# Editing a nanobody against a bAvd-like domain-containing protein

The target is a bAvd-like domain-containing protein.

Target sequence: MAQYDNLPVFKAIYDLLLEVYQRTRNVPRDLRYTLVQDLKNELLDLMVLVYQANGQREKEPLLRKSLEVFMYVRLRIRLLKDMHHLSIPQFAQLCLKTESISKQLTAWHKYSQKVANEEGKDTETKV

Starting nanobody, numbered sequentially along the chain: QVQLQESGGGLVQAGGSLRLSCTTSGLTFSDYVLSWFRQAPGEEREFVGAISWSTGSTDYADSVKGRFTISRDNAKNTFYLQMNSLKTEDTAVYYCAALNLDRFLFNGDLIYWGQGTQVTVSS

Folding the sequences together gives this model.
Amino acid sequence: MAQYDNLPVFKAIYDLLLEVYQRTRNVPRDLRYTLVQDLKNELLDLMVLVYQANGQREKEPLLRKSLEVFMYVRLRIRLLKDMHHLSIPQFAQLCLKTESISKQLTAWHKYSQKVANEEGKDTETKV
Amino acid sequence: QVQLQESGGGLVQAGGSLRLSCTTSGLTFSDYVLSWFRQAPGEEREFVGAISWSTGSTDYADSVKGRFTISRDNAKNTFYLQMNSLKTEDTAVYYCAALNLDRFLFNGDLIYWGQGTQVTVSS
């Protein structure tokens, strides 16, 4: 079977989504269908963004959007903790995963900016 | 600038006790969680216990509740993991960590790690 996922950050986001499903099963109904739903959808959107960035030559705009979406992911996880819907152990485990994802996305975005700047320099125009 | 350094690891017989220390420096943020994690060979890193700086509350993984206790010595900038009634499954490298909750909206450093200290529990 061919390996469909040579992108470590895609796997990391997928694993975070699975853990969010597991940790939010018992969250109150009103939050489950609002805050938690938005969190899950943002993680799905993030997976699509990084998958698309992997397949595109012009990666920087997709990776910039990925970082923006990831900010909402981190905020919603913190809100769940602050509202006492994640225990400290659960929150710490999610932080471990989010730090791994953050480092990978940030590094990839920085590299994509370097590539974009070199291409802009080759076609230099007045900016 | 944030540095964490573990000490106190070693070899101990099952049923015994051990106290790990984590000396901290450079913790200038106002909202953080001080934590212990552990990692056995071939396993993922797992949460052991934590203390919230802002509330002082502690919490522990189910596998260690009642056996492990976290405490602080503010004068020494040190926090401890007291491990009692040790079992062979507690064998792991133990890491202390500081989770910087002031910075959670920024990409980058949420977690600062120590280097780890080996704990081996023999039967």

Every structure and binding outcome here is a computed prediction, not a measurement.

## Step 1: Asp31Glu, Ser57Thr, Phe106Leu and Gly108Glu

These edits are predicted to leave the binder neither tighter nor looser than the starting design, which remains the running best. In CDR1, Glu31 loses the salt bridge Asp31 makes with the target's Arg78. In CDR3, Leu106 keeps the backbone hydrogen bond to the target's Arg74, which needs no particular side chain. Glu108 only grazes that arginine, and CDR2 position 57 stays clear of the target.

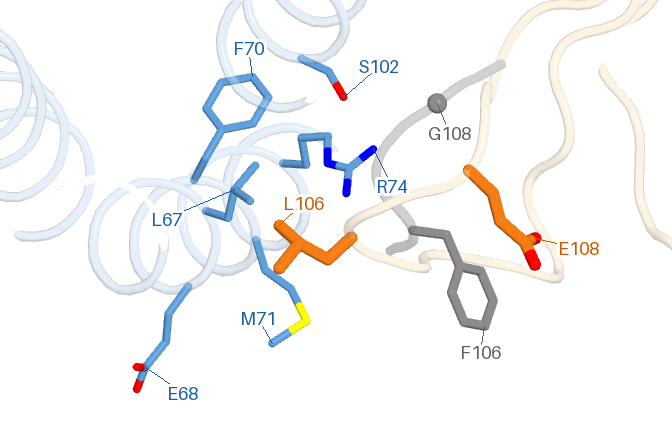
Phe106Leu and Gly108Glu near the target's Met71, Arg74 and Ser102, with old side chains gray, new ones orange and target residues blue. Throughout, dashed lines are the polar contacts of just the one model drawn; some don't hold up in repeat predictions, and the text doesn't count them.

## Step 2: Ile111Val

The Ile111Val variant is expected to bind about as well as the running best, and is set aside. Ile111, in CDR3, lies against the target's Cys95, Leu96 and Glu99. Valine, a carbon shorter, gives up Cys95, while framework Glu44 gains a salt bridge to the target's Lys11. The trim appears tolerable.

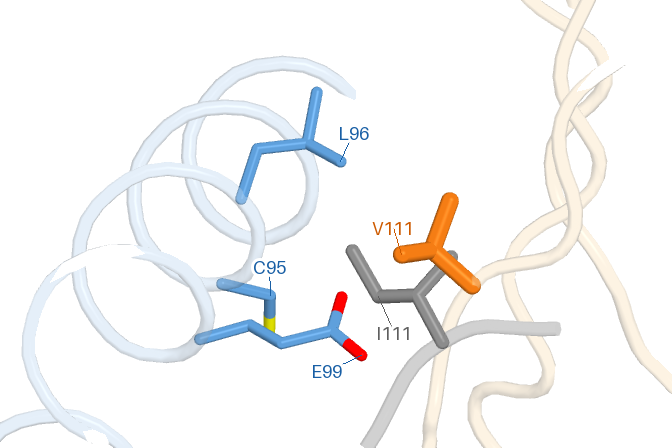
Ile111Val beside the target's Cys95, Leu96 and Glu99.

## Step 3: Asp59Met

After Asp59Met, the binder is predicted to bind more loosely, so Asp59 stays. This CDR2 aspartate rests against the target's Ile88 and Pro89. Methionine might seem a natural partner for those nonpolar residues, but the variant cannot be placed reliably on the target, leaving no contacts to explain the loss.

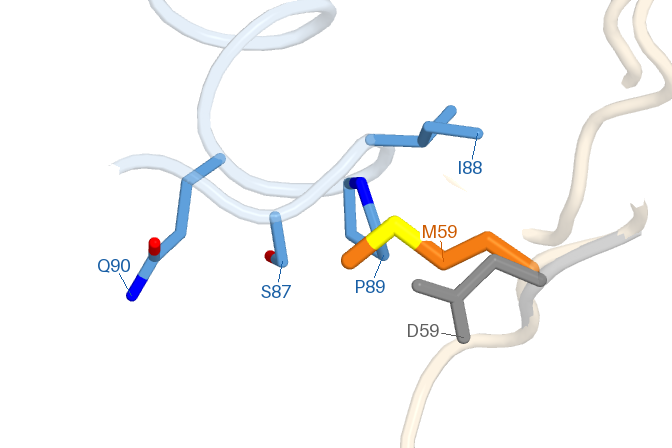
Asp59Met laid onto the earlier design's pose, near the target's Ile88 and Pro89.

## Step 4: Leu99Asn, Leu101Ile, Arg103Tyr and Phe104Tyr

Predicted affinity falls with this CDR3 set, and it is dropped. In the running best, Leu99 covers the target's Ala92 and Cys95, Leu101 meets Arg78 and Phe91, Arg103 brushes Arg74, and Phe104 lies on Leu75 and Arg78. The variant's pose is uncertain. Adding polarity to a largely hydrophobic contact may be costly, but no single edit can be blamed.

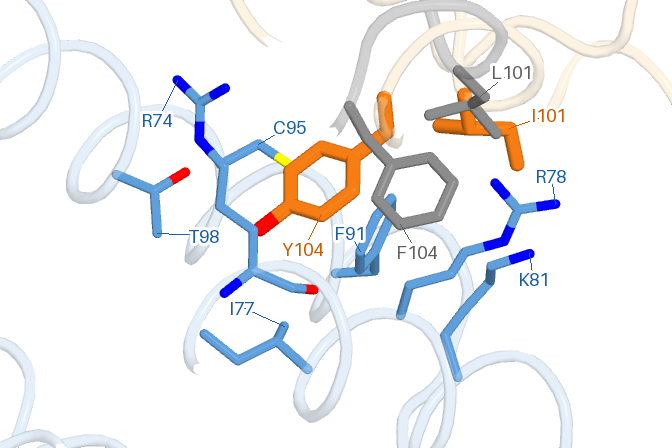
Phe104Tyr and Leu101Ile among the target's Arg74, Arg78, Phe91 and Cys95.

## Step 5: Leu99His, Leu101Arg, Phe104Tyr and Leu105Gly

Together these edits make for a much worse predicted binder, and none is kept. Again no dependable pose emerges. Arg101 would bring positive charge toward the target's Arg78 and Lys81, Gly105 removes the side chain that touches the target's Leu75, and positions 99 and 104 become more polar. Any of these could contribute.

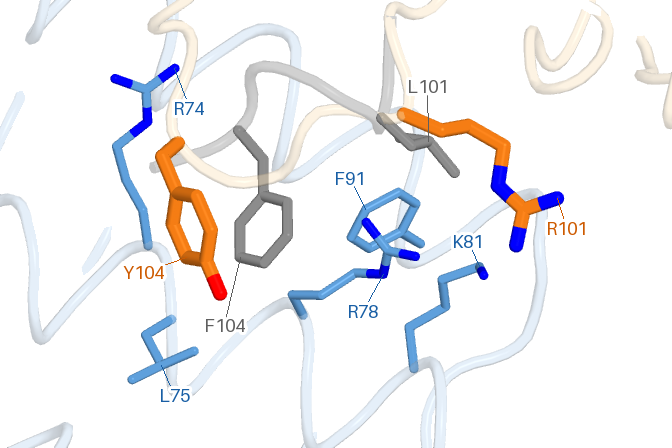
Phe104Tyr and Leu101Arg laid onto the earlier design's pose, near the target's Arg78, Lys81 and Phe91.

## Step 6: Asp59Thr

Asp59Thr is predicted to make the binder looser than the running best, and is discarded. Its position on the target is unresolved. With both a long nonpolar residue and a small polar one faring worse, aspartate's shape or charge may matter, though its contacts with the target's Ile88 and Pro89 do not show why.

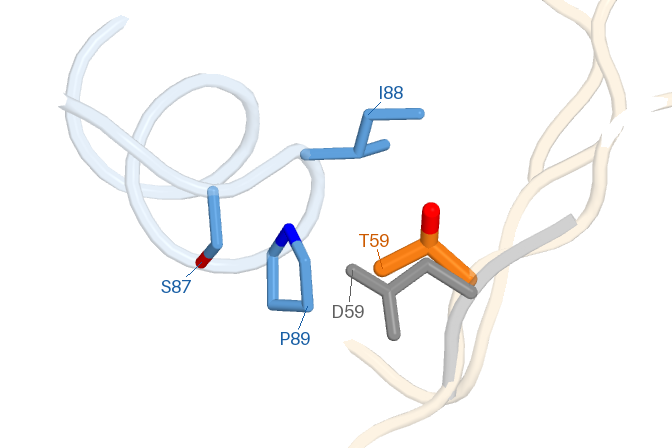
Asp59Thr laid onto the earlier design's pose, beside the target's Ser87, Ile88 and Pro89.

## Step 7: Val33Tyr

The Val33Tyr variant is expected to bind far more avidly, and becomes the running best. Valine at this CDR1 position scarcely reaches the target's Ile88. Tyrosine settles against both Ile88 and Phe91, so its ring plausibly fills space left open over a hydrophobic patch. Framework Phe47 also gains a backbone hydrogen bond with the target's Gln93, while the binder's Phe104 leaves the target's Leu75.

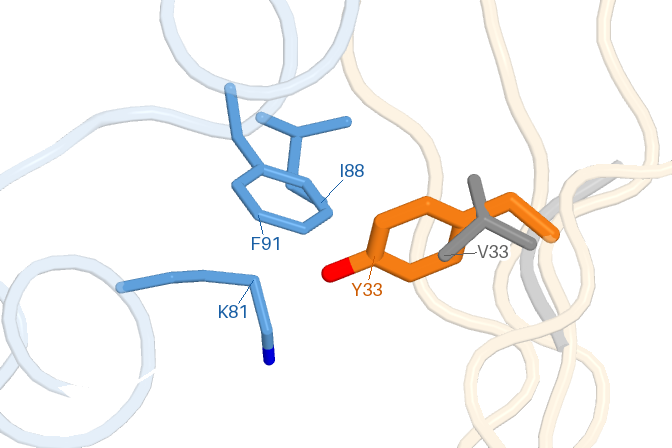
Val33Tyr with the target's Lys81, Ile88 and Phe91.

## Step 8: Asp31Glu

With Asp31Glu alone, the binder is predicted to bind as before, and Asp31 stays. As in step 1, the longer acid loses the salt bridge to the target's Arg78. That pairing seems to contribute little, as is common for salt bridges competing with water.

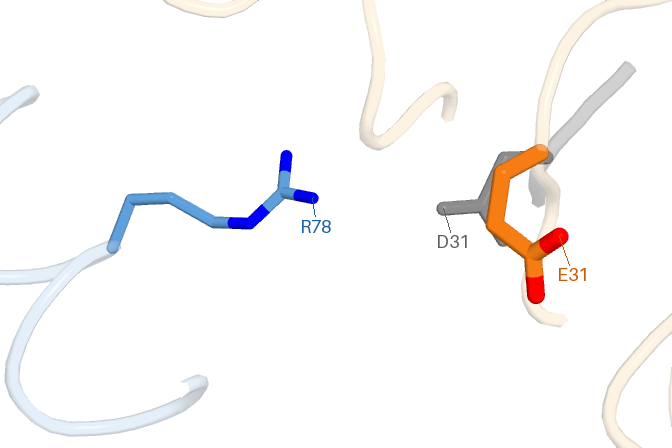
Asp31Glu and the target's Arg78.

## Step 9: Gly108His

Predicted affinity holds level with Gly108His, which is not adopted. Gly108 skims the target's Arg74 and Ser102, whereas histidine finds no lasting partner. The neighboring Asn107 gains a backbone hydrogen bond with Ser102, so this part of CDR3 seems able to adjust around a larger side chain.

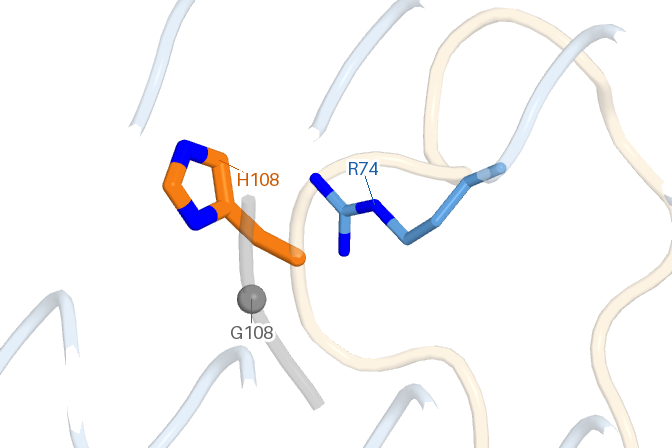
Gly108His near the target's Arg74.

## Step 10: Ala50Gly, Asn107Val, Asp109Ala and Ile111Leu

This combination makes for an essentially unchanged binder in the predictions, so the running best stands. Gly50 and Val107 shed only glancing contacts. Ala109 removes an acid from beside the target's Glu99, and Leu111 keeps the target's Cys95 and Leu96 but loses Glu99. The pose shifts, with Tyr33 trading the target's Phe91 for Pro89 and Leu99 picking up Phe91. Gains and losses may simply cancel.

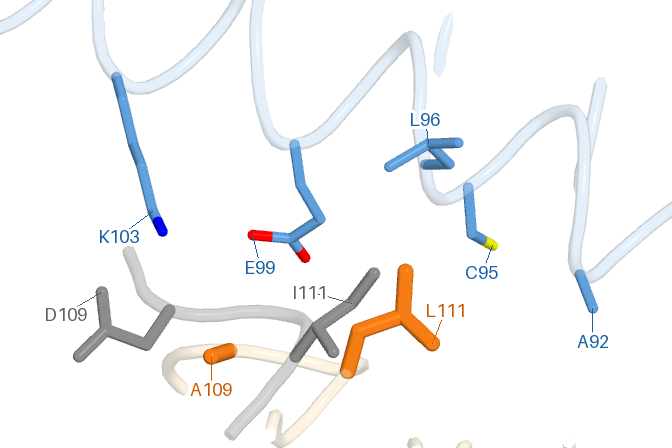
Ile111Leu and Asp109Ala near the target's Cys95, Leu96 and Glu99.

## Step 11: Leu99Ser

Leu99Ser is predicted to make the binder far looser than the running best, so leucine stays. Leu99 covers the target's Ala92 and Cys95, and the small, polar serine holds neither. Hydrophobic bulk looks essential here, which also fits the losses in the sets containing Asn99 and His99.

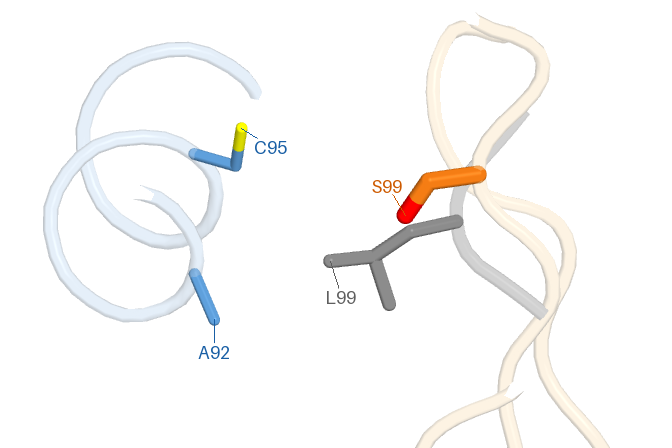
Leu99Ser opposite the target's Ala92 and Cys95.

## Step 12: Leu101Glu

The Leu101Glu variant is predicted to bind less avidly than the running best, and is dropped. Glutamate keeps the backbone hydrogen bond to the target's Arg78 and adds a salt bridge to Lys81. However, both position 101 and Tyr33 lose contact with the target's Phe91. Covering that ring is apparently worth more than the new charge pair.

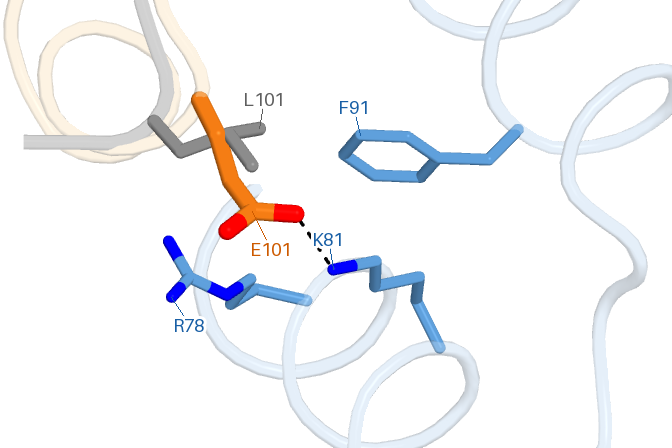
Leu101Glu among the target's Arg78, Lys81 and Phe91.

## Step 13: Arg103Gly

After Arg103Gly, the binder is expected to bind far tighter, and this becomes the running best. Arg103 has no persistent partner, and glycine only brushes the target's Arg74. The larger changes are nearby: Phe104 reaches the target's Thr98, Leu105 meets Arg78, and Leu110 moves from Cys95 to Arg74. Glycine's flexibility may let CDR3 seat better, and removing a positive charge near the target's arginines could help too.

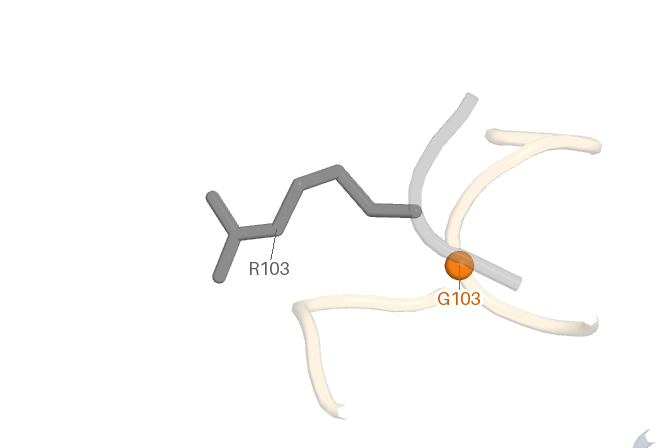
Arg103Gly, with no target residue close enough to be drawn.

## Step 14: Phe29Ala, Ser57Arg, Asn107Tyr and Asp109Pro

Predicted affinity improves with these edits, and all are carried into the new running best. None makes a substantial contact itself: positions 29 and 109 stay off the target, Arg57 grazes the target's Ile88 as serine did, and Tyr107 loses asparagine's hydrogen bond to the target's Arg74. The binder's Phe106, however, now nestles against Met71, Arg74 and Leu75. A reshaped CDR3, perhaps stiffened by proline, could explain this, but the credit cannot be divided.

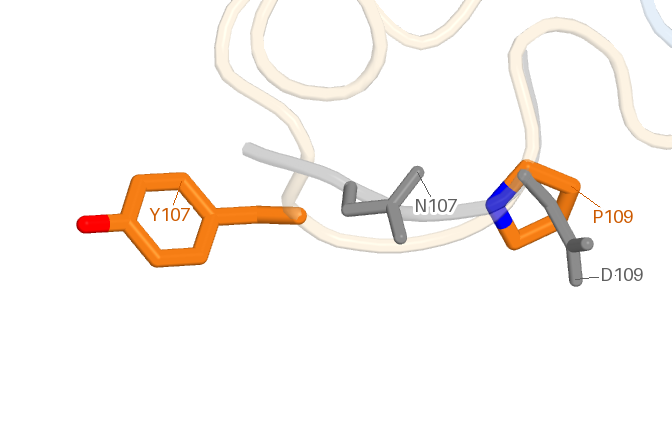
Asn107Tyr and Asp109Pro, with the old binder laid onto the new pose and no target residue close enough to be drawn.

## Step 15: Ala29Pro, Tyr33Leu, Gly103Arg and Ile111Tyr

These edits make for a worse predicted binder and are discarded. Pro29 stays off the target, and Leu33 keeps the target's Ile88 but misses Phe91. Position 103's backbone hydrogen bond switches from the target's Arg74 to Arg78, and Asp102 loses its salt bridge with Arg78. Tyr111 adds a hydrogen bond to the backbone of the target's Ala92, but the pose shifts and Leu99 leaves that residue. Undoing the gains at 33 and 103 is a plausible cause.

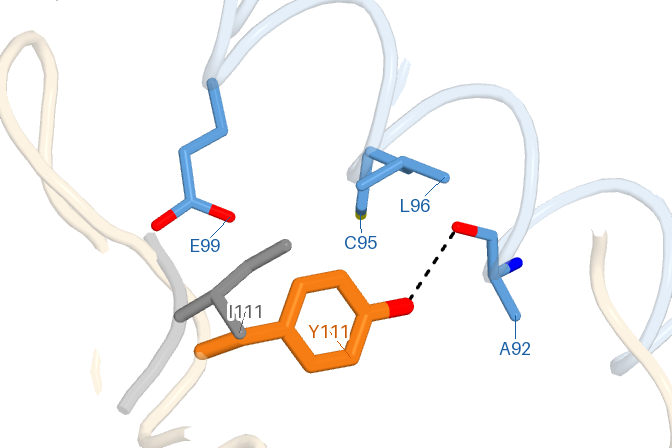
Ile111Tyr beside the target's Ala92, Cys95, Leu96 and Glu99.

## Step 16: Tyr33Val, Arg57Ser, Gly103Tyr and Pro109Asp

This set is predicted to make the binder far looser, and the running best stands. Val33 loses the target's Phe91 and hardly reaches Ile88, Ser57 gives up a faint contact, and Asp109 again sits unfavorably near the target's Glu99. Tyr103 lacks glycine's backbone bond to the target's Arg74, while Phe104 withdraws from Ile77 and Cys95. The edits are not separated, but the result fits steps 7 and 13.

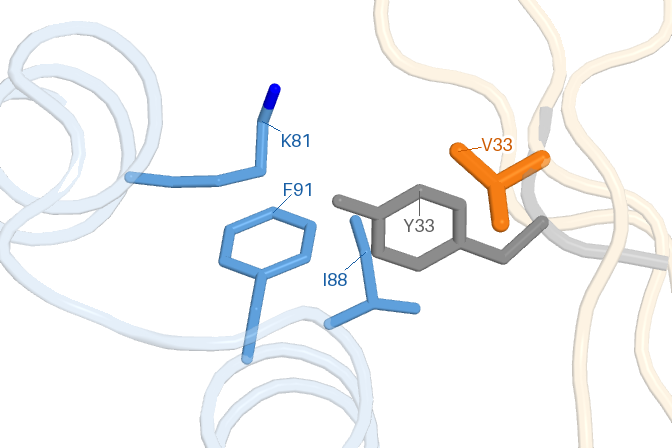
Tyr33Val with the target's Lys81, Ile88 and Phe91.

## Step 17: Leu105Met

The Leu105Met variant is expected to bind less avidly than the running best, so Leu105 stays. Leucine lies against the target's Arg78, whereas methionine only skims it, and Asp102's salt bridge to that arginine disappears. The branched leucine may hold Arg78 in place better than a flexible chain does.

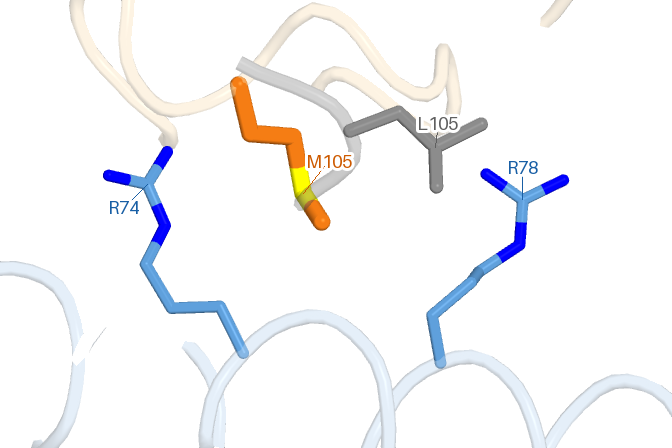
Leu105Met near the target's Arg74 and Arg78, with the old binder laid onto the new pose.

## Step 18: Arg57Asp

After Arg57Asp, the binder is predicted to bind as before, and Arg57 is retained. Either residue just brushes the target's Ile88. Since reversing the charge matters so little, Arg57's charge probably does not explain the gain in step 14.

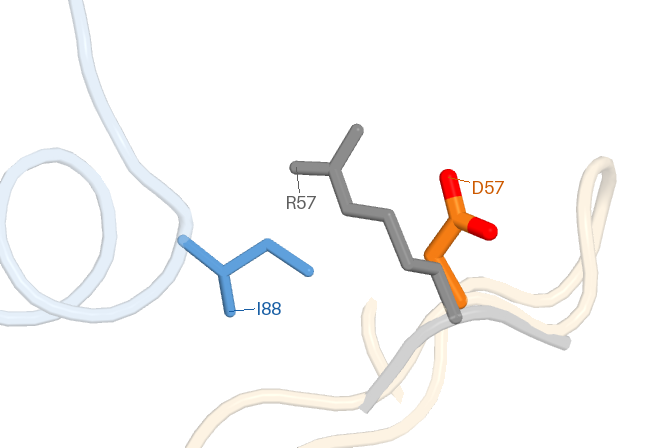
Arg57Asp near the target's Ile88.

## The resulting design

The overall best comes from step 14 and carries Phe29Ala, Val33Tyr, Ser57Arg, Arg103Gly, Asn107Tyr and Asp109Pro. It is predicted to bind far better than the start, with a confidently modelled interface.

Final sequence: QVQLQESGGGLVQAGGSLRLSCTTSGLTASDYYLSWFRQAPGEEREFVGAISWSTGRTDYADSVKGRFTISRDNAKNTFYLQMNSLKTEDTAVYYCAALNLDGFLFYGPLIYWGQGTQVTVSS

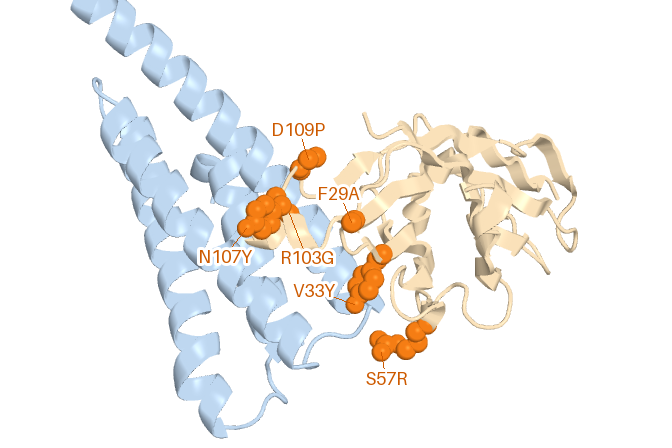
The whole final complex, with the target pale blue, the binder pale orange and side chains that differ from the start as orange spheres.

## What the predictions favor

The predictions favor hydrophobic coverage of the target's helical face. That means a large aromatic at binder position 33 over the target's Ile88 and Phe91, leucine at 99 over Ala92 and Cys95, and leucine at 101 against Phe91. Framework Phe47 adds contact with Pro89 and Ala92, while Phe37, Trp113 and a mid-sized aliphatic residue at 111 gather around Leu96.

Around the target's Arg74 and Arg78, they favor glycine at 103, which appears to let Phe104 reach toward Phe91, Cys95 and Thr98. Leu105 lies along Arg78, Asp102 pairs with its charge, and Phe106 covers Met71 and Leu75. Aspartate is preferred at 59 for reasons that remain unclear, while positions 31, 57 and 108 tolerate the changes tried.

The modelled liabilities are polar residues at 99, a small side chain at 33, bulk at 103, methionine at 105, and a salt bridge at 101 bought at the cost of contact with the target's Phe91.